# Designing a minibinder against Prp

A lone tyrosine sits on a loop at a site otherwise built from helices. The site belongs to the target, the ribosomal processing cysteine protease Prp from Aminobacterium.

Target sequence: MTIITITRQSGEIVSVEAMGHSGYAKAGSDIVCAGISALVQALAVGIKEVACVEKASFLVDEENATIKIWWPRTEKKEIQVLAETIVLSLKTISESYAGYVKFMEVRK

Starting minibinder, 89 residues: SNFLFSNLFAELRRLLLDEREAEETARGIYLLIKALKRFIPRTEDPAEREGLEEARDGLREMIEEARRETTNPEIRARAEALLREIDSQ

Co-folded model of the target and the binder:
């Protein structure tokens, strides 16, 4: 099962993490895992490379099947539009593949 | 139609056509377009690449629909700018 964890601080998304294999198909042929990974990586590119958020951090840990992007709150409101867009897609995937993907939200 | 963004495009189109949300929404879509353009050529996994290309194509279709639907010249100009960005090299 893949667990997607979204962290919010004062209502704003500041972290997106996906951990674990979905079990939908074999590793390397799992479109569910590929889709989740693609979304988190696209978000990371948008935050780090396009919006140039200096303190943003991105982690890929293949041993633990973990991919994570996290960043400090910023004044650039467009980052939250991007983040909410990606998170809505991840939530939709979790609903479409119940039993393979779980969606969780943490508030600080 | 698009696996990654199936419900997303309806919501983005609604926000892009909303005079109060359109400017902020367009800036967020701009970030998404630039992120996709940067990441797609670096994707090594064929399934990831295909999914991202379908997302880009669906995003373009949604923006084009908004451009055609709107009667607001400011919203149309924003949609046209987004189309120029997504179609540029």
């Amino acid at each position: 099962m893949t667990i997607i964890t979204i962290t919010r601080q004062s209502g704003e998304i500041v972290s997106v993490e996906a951990m674990g294999h979905s079990g939908y198909a074999k590793a390397g042929s799992d479109i569910v895992c590929a889709g989740i990974s693609a979304l988190v990586q696209a978000l990371a590119v948008g935050i780090k490379e396009v919006a140039c958020v200096e303190k943003a951090s991105f982690l890929v840990d293949e041993e633990n099947a973990t991919i994570k992007i996290w960043w400090p709150r910023t004044e650039k409101k467009e980052i939250q539009v991007l983040a909410e867009t990606i998170v809505l897609s991840l939530k939709t995937i979790s609903e479409s593949y119940a039993g393979y993907v779980k969606f969780m939200e943490v508030r600080k | 139609s698009n696996f990654l963004f199936s419900n997303l495009f309806a919501e983005l189109r609604r926000l892009l056509l909303d005079e109060r949300e359109a400017e902020e929404t367009a800036r967020g879509i701009y970030l998404l377009i630039k992120a996709l353009k940067r990441f797609i050529p670096r994707t090594e996994d064929p399934a990831e690449r295909e999914g991202l290309e379908e997302a880009r194509d669906g995003l373009r279709e949604m923006i084009e629909e908004a451009r055609r639907e709107t009667t607001n010249p400011e919203i149309r100009a924003r949609a046209e700018a987004l189309l120029r960005e997504i179609d540029s090299q």

Every structure and binding effect described here is computed, and none is measured at the bench. That tyrosine, target Tyr97, meets the binder's N-terminal loop, while binder helices 1 to 3 lie against the target's helices. Each design introduces mutations into the template, meaning the best binder so far.

1. R38E reverses the charge of binder Arg38, which reaches from helix 2 to target Val45 and Glu49. What follows for predicted binding is a large impairment. The variant cannot be placed reliably on the target, but repulsion between the new glutamate and target Glu49 is a plausible cause.

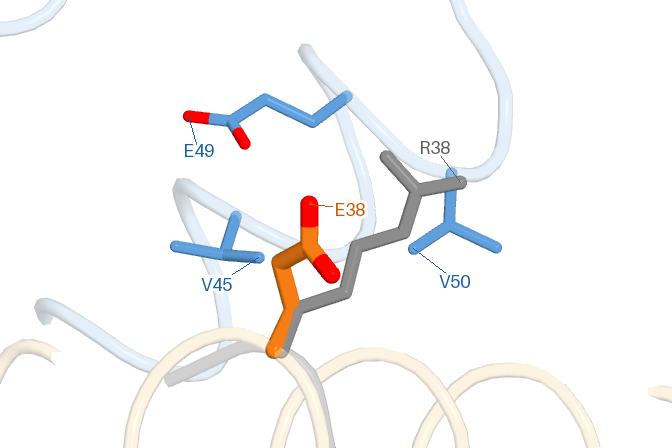
R38E beside target Val45, Glu49 and Val50, with the old side chain gray, the new one orange and target residues blue. Throughout, dashed lines are the polar contacts of just the one model drawn; the text goes by what most predictions agree on, which may be fewer bonds.

2. T43V alters a binder loop and G51A alters helix 3, where neither original residue steadily touches the target. Against the template, the variant is predicted to bind tighter, and it becomes the new template. The replacements make no steady contact either, so contacts do not explain the gain. Alanine may stabilize the helix, though the two effects cannot be separated.

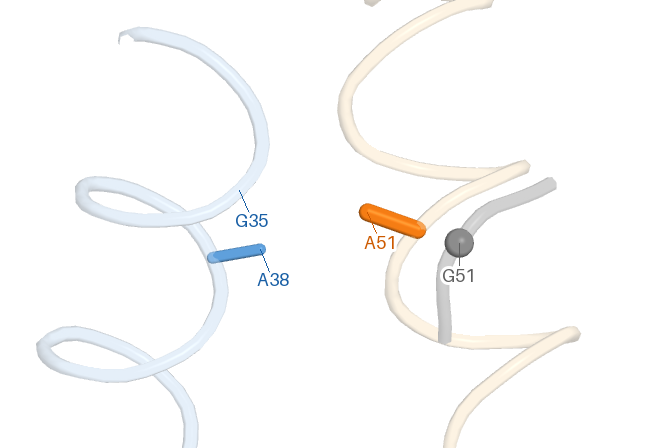
G51A with target Gly35 and Ala38.

3. R27L replaces a helix 2 arginine salt-bridged to target Glu78, and A47P replaces a helix 3 alanine with no steady contact. Predicted affinity stands below that of the template. Binder Leu27 only grazes target Lys77 and Val81, and the proline brushes target Gly28 and Ala34. The lost salt bridge may be responsible, or proline may disturb its helix.

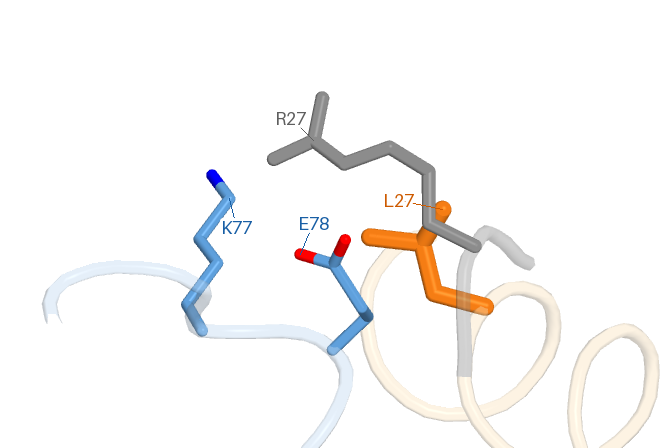
R27L with target Lys77 and Glu78.

4. R38N and R42F remove helix 2 arginines that both form salt bridges with target Glu49, the former also resting on target Val45. Together they badly hurt predicted binding. No dependable bound arrangement emerges, perhaps because neither replacement offers the glutamate a positive partner.

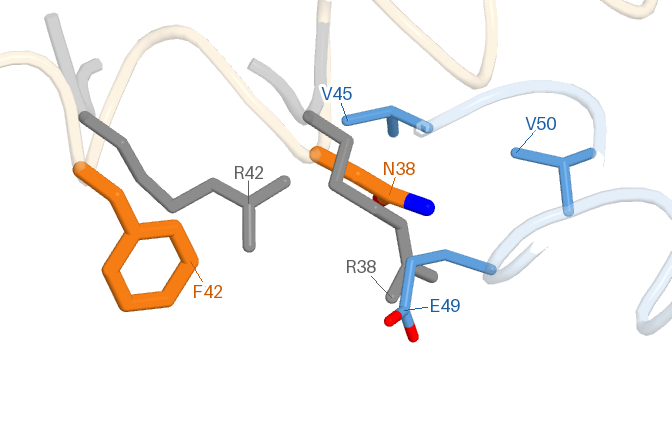
R38N and R42F with target Val45, Glu49 and Val50.

5. R38T shortens the side chain lying against target Val45 and Glu49, while E44K changes a loop residue with no steady contact. The computed result is impaired binding. Binder Thr38 still meets target Val45 but loses Glu49, and the new lysine finds no lasting partner. Positive charge in the loop apparently does not replace the salt bridge.

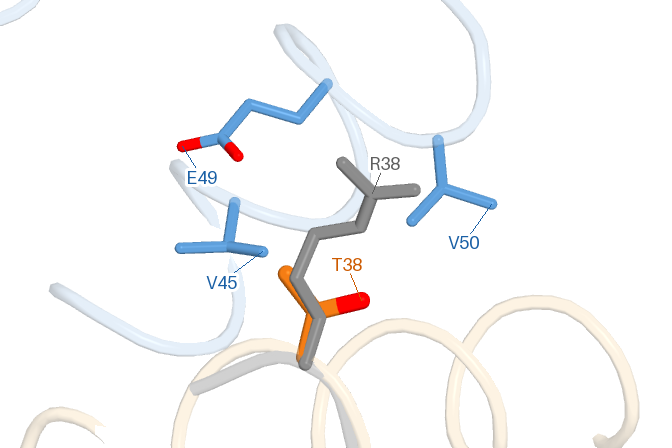
R38T with target Val45, Glu49 and Val50.

6. F3Y adds a hydroxyl to the loop phenylalanine touching target Tyr97. L31E replaces a helix 2 leucine nestled among target Val50, Ala51, Glu78, Ile79 and Leu82. This variant is predicted to bind far more weakly than the template. Its placement is uncertain, but burying a carboxylate in a mostly nonpolar pocket, beside another glutamate, is likely to be costly.

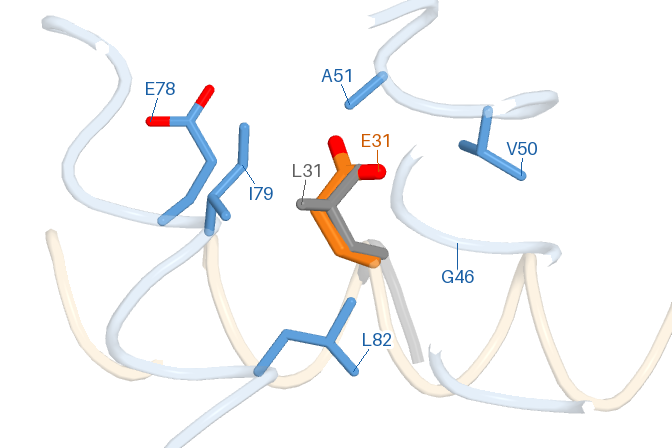
L31E, laid onto the earlier design's pose, with target Val50, Glu78, Ile79 and Leu82.

7. R38E returns on the current template, where binder Arg38 touches target Val45 and forms a salt bridge with Glu49. Modelled affinity falls below the template's. The glutamate keeps the valine contact but sits close to target Glu49, which supports the idea that repulsion has replaced attraction.

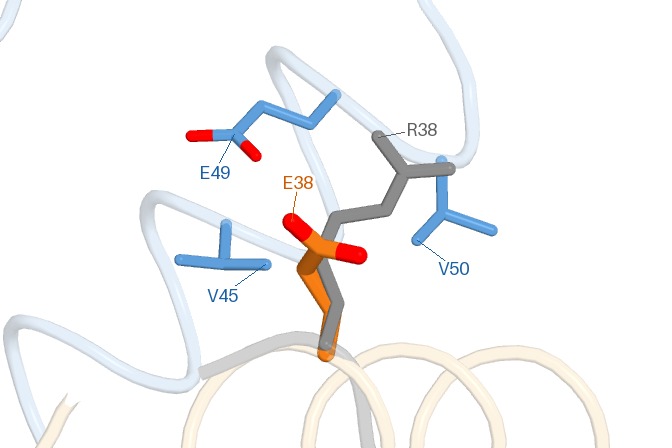
R38E with target Val45, Glu49 and Val50.

8. F3Y changes the ring against target Tyr97, and K34Q changes a helix 2 lysine resting on target Val50. The pair hurts predicted binding. Binder Gln34 retains its contact, whereas Tyr3 has no steady partner and Arg38 loses its packing against target Glu49. The lost aromatic contact is a reasonable suspect, though removing the lysine's charge may also matter.

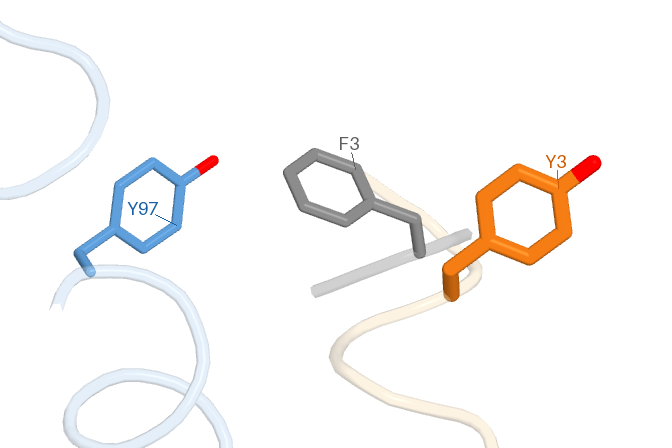
F3Y with target Tyr97.

9. L31V shrinks the leucine in the pocket around target Val50 and Leu82, while A47F enlarges a helix 3 alanine with no steady contact. Essentially no net effect on binding is predicted, and the template stays. Binder Val31 touches target Gly46, Val50 and Glu78 but gives up Ala51, Ile79 and Leu82. Binder Phe47 reaches target Ser29, possibly offsetting that loss.

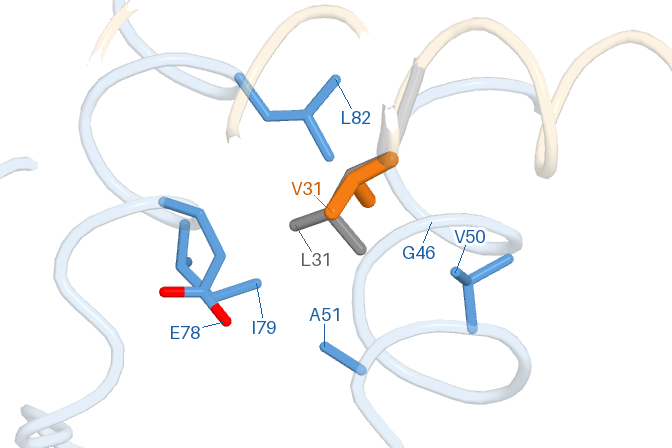
L31V with target Gly46, Val50, Glu78, Ile79 and Leu82.

10. L4M replaces a loop leucine lightly touching target Ser89 and Ile93, and R42E reverses a charge paired with target Glu49. The variant is expected to bind much more weakly than the template. Binder Met4 only skims target Thr92, and binder Glu42 has no steady contact. An acid in place of the salt-bridging arginine is a likely cause, although methionine may contribute.

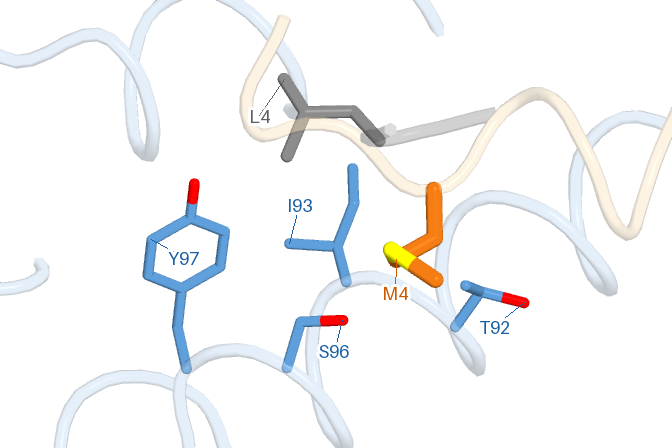
L4M with target Thr92, Ile93, Ser96 and Tyr97.

11. L32H replaces a helix 2 leucine lying against target Leu82. Predicted affinity stands far below the template's. Histidine keeps that contact, while binder Leu31 gains target Gly46 and binder Arg27 loses its packing on target Glu78. The polar ring may fit poorly in this particular template, but the contacts hardly explain so large a drop.

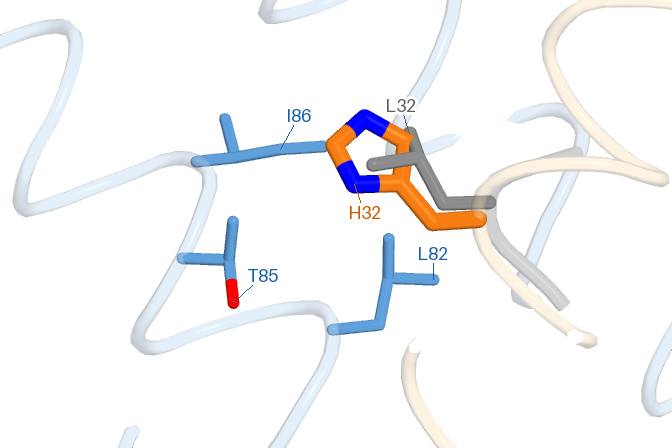
L32H with target Leu82, Thr85 and Ile86.

12. L8S changes a helix 1 leucine touching target Thr85, and L31E again changes the leucine in the pocket around target Val50 and Leu82. The combination severely hurts computed binding, and no trustworthy complex results. Both designs carrying binder Glu31 behave this way, suggesting that the pocket rejects negative charge, though neither tests it alone.

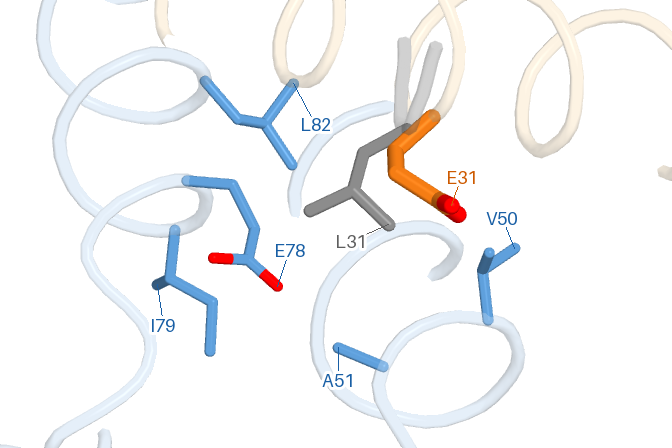
L31E, overlaid on the earlier design's pose, with target Val50, Ala51, Glu78, Ile79 and Leu82.

13. L32H, at the contact with target Leu82, now comes with F39L, which replaces a helix 2 phenylalanine against target Gln41, Ala42 and Val45. What follows is enhanced predicted binding, and both mutations enter the template. Both positions keep their partners, and binder Glu48 gains a hydrogen bond to target Gln41. Only F39L distinguishes this from design 11, so it accounts for the recovery in this background, perhaps by letting the helices settle differently.

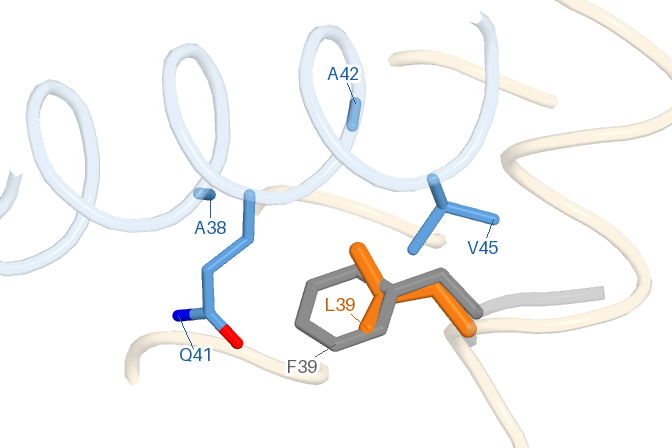
F39L with target Ala38, Gln41, Ala42 and Val45.

14. L15R replaces a helix 1 leucine that makes no steady target contact. The variant is predicted to bind tighter than the template and takes its place. Binder Arg15 just brushes target Val81, which explains little. A charged side chain may simply suit a partly exposed position better.

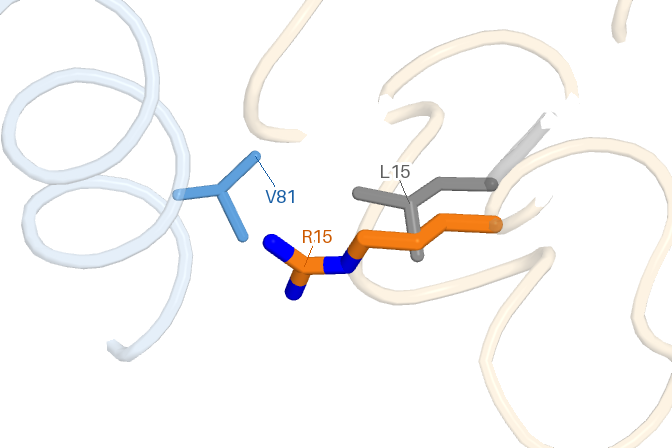
L15R with target Val81.

15. E11I changes a helix 1 glutamate touching target Leu88, and A35M enlarges a helix 2 alanine against target Val45. Computed affinity lands far below the template's. Binder Ile11 keeps its contact, and Met35 spreads over target Ala42, Val45 and Gly46, but binder Leu31, Leu39 and Glu48 each lose some packing. The methionine may be wedging the surfaces apart.

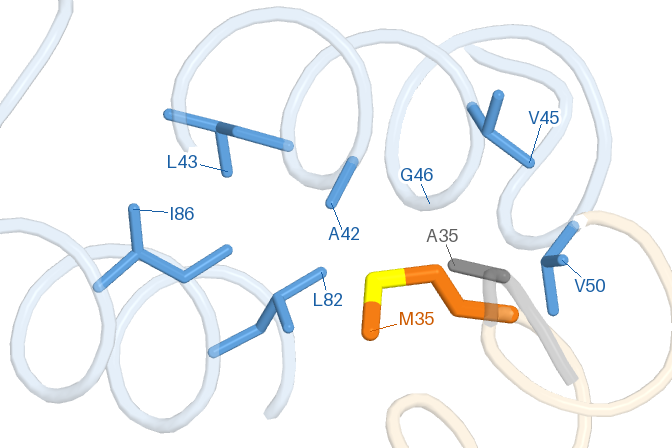
A35M with target Ala42, Val45, Gly46 and their neighbors.

16. L8A trims a helix 1 leucine now resting on target Ser89, and R78K changes a helix 4 arginine with no steady contact. The pair helps predicted binding and is carried forward. Binder Ala8 lies against target Thr85 and Leu88, binder Phe5 picks up target Ser89, and the lysine remains unengaged. Alanine may let helix 1 seat more snugly, though its effect is not isolated.

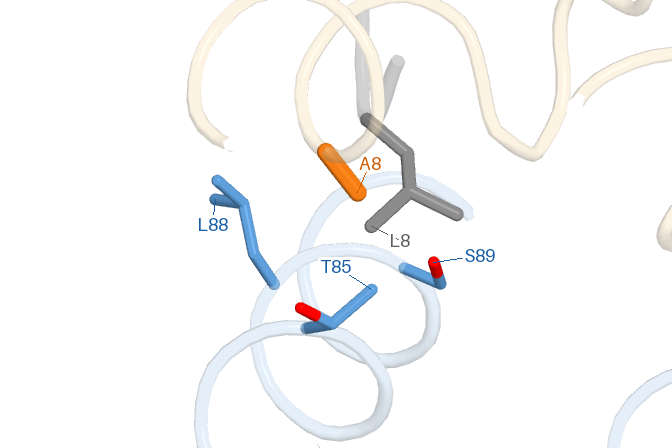
L8A with target Thr85, Leu88 and Ser89.

17. L12N replaces a helix 1 leucine packed against target Thr85. The predicted consequence is impaired binding. Binder Asn12 forms a hydrogen bond to that threonine, while the loop contacts rearrange and binder Phe5 loses target Leu39 and Ser89. The hydrogen bond probably does not repay the lost packing and the cost of stripping water from an amide.

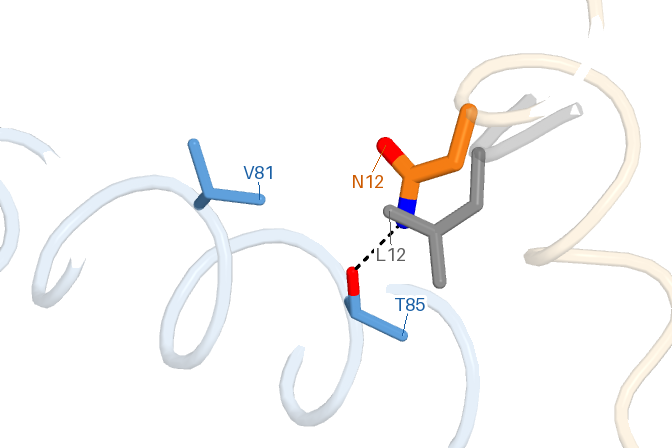
L12N with target Val81 and Thr85.

18. L12F enlarges the same leucine on target Thr85, and R38S replaces the arginine against target Val45 and Glu49. The variant is modelled as binding more weakly than the template. Binder Phe12 covers target Val81, Glu84 and Thr85, but binder Ser38 scarcely reaches the arginine's former partners. The missing salt bridge plausibly outweighs any benefit from the ring.

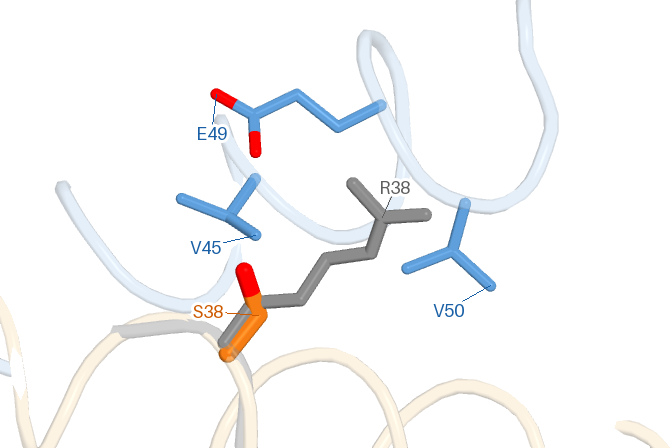
R38S with target Val45, Glu49 and Val50.

19. L39F restores phenylalanine where leucine meets target Gln41, Ala42 and Val45, and R42I replaces an arginine paired with target Glu49. Predicted affinity stands about level with that of the template, which is retained. Binder Phe39 keeps the same partners, Ile42 has no steady one, and Glu48 gains packing on target Ala38. The effects may cancel, or both may be small. Either way, binder His32 can coexist with Phe39 here.

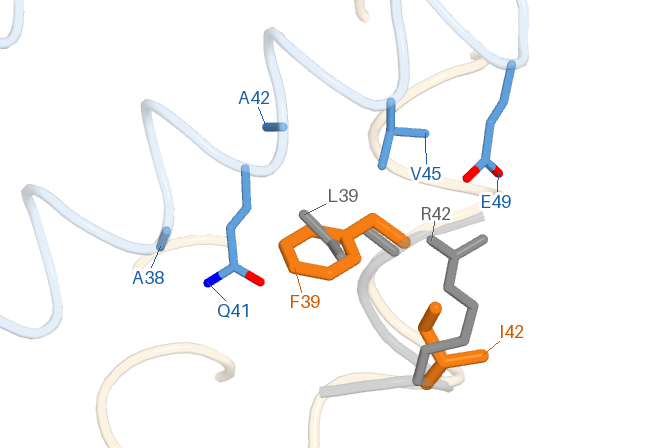
L39F and R42I with target Ala38, Gln41, Ala42, Val45 and Glu49.

The best binder overall is design 16, which carries L8A, L15R, L32H, F39L, T43V, G51A and R78K. It has a confidently modelled interface and is predicted to bind far better than the starting design.

Final sequence: SNFLFSNAFAELRRRLLDEREAEETARGIYLHIKALKRLIPRVEDPAEREALEEARDGLREMIEEARRETTNPEIRAKAEALLREIDSQ

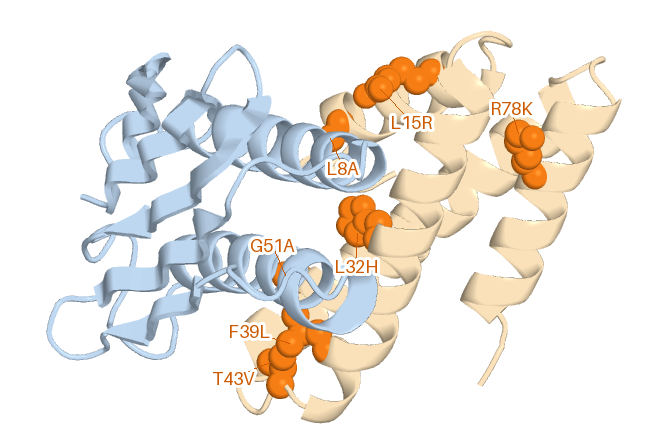
The final complex, with the target pale blue, the binder pale orange and side chains that differ from the start as orange spheres.

The predictions favor a binder whose helix 2 combines nonpolar packing with well-placed positive charge. The clearest preference is for binder Arg38 opposite target Glu49, since every design replacing it fares worse. Binder Arg27 opposite target Glu78 also appears useful, while binder Arg42 can give way to isoleucine in at least one setting. Binder position 31 suits an aliphatic side chain in the pocket around target Val50 and Leu82. Outside helix 2, the predictions favor binder Leu12 on target Thr85 and, less certainly, binder Phe3 on target Tyr97. Binder Glu48 supplies hydrogen bonds to target Ser37 and Gln41, but no mutation tests it.

Small side chains seem to suit binder positions 8 and 35, although that evidence comes from paired mutations. Binder positions 32 and 39 are best judged together, with histidine and leucine favored as a pair. The changes to avoid in the binder, as far as the predictions go, are acids at positions 31, 38 and 42, added bulk at 35, and trading the nonpolar packing at 12 for a hydrogen bond.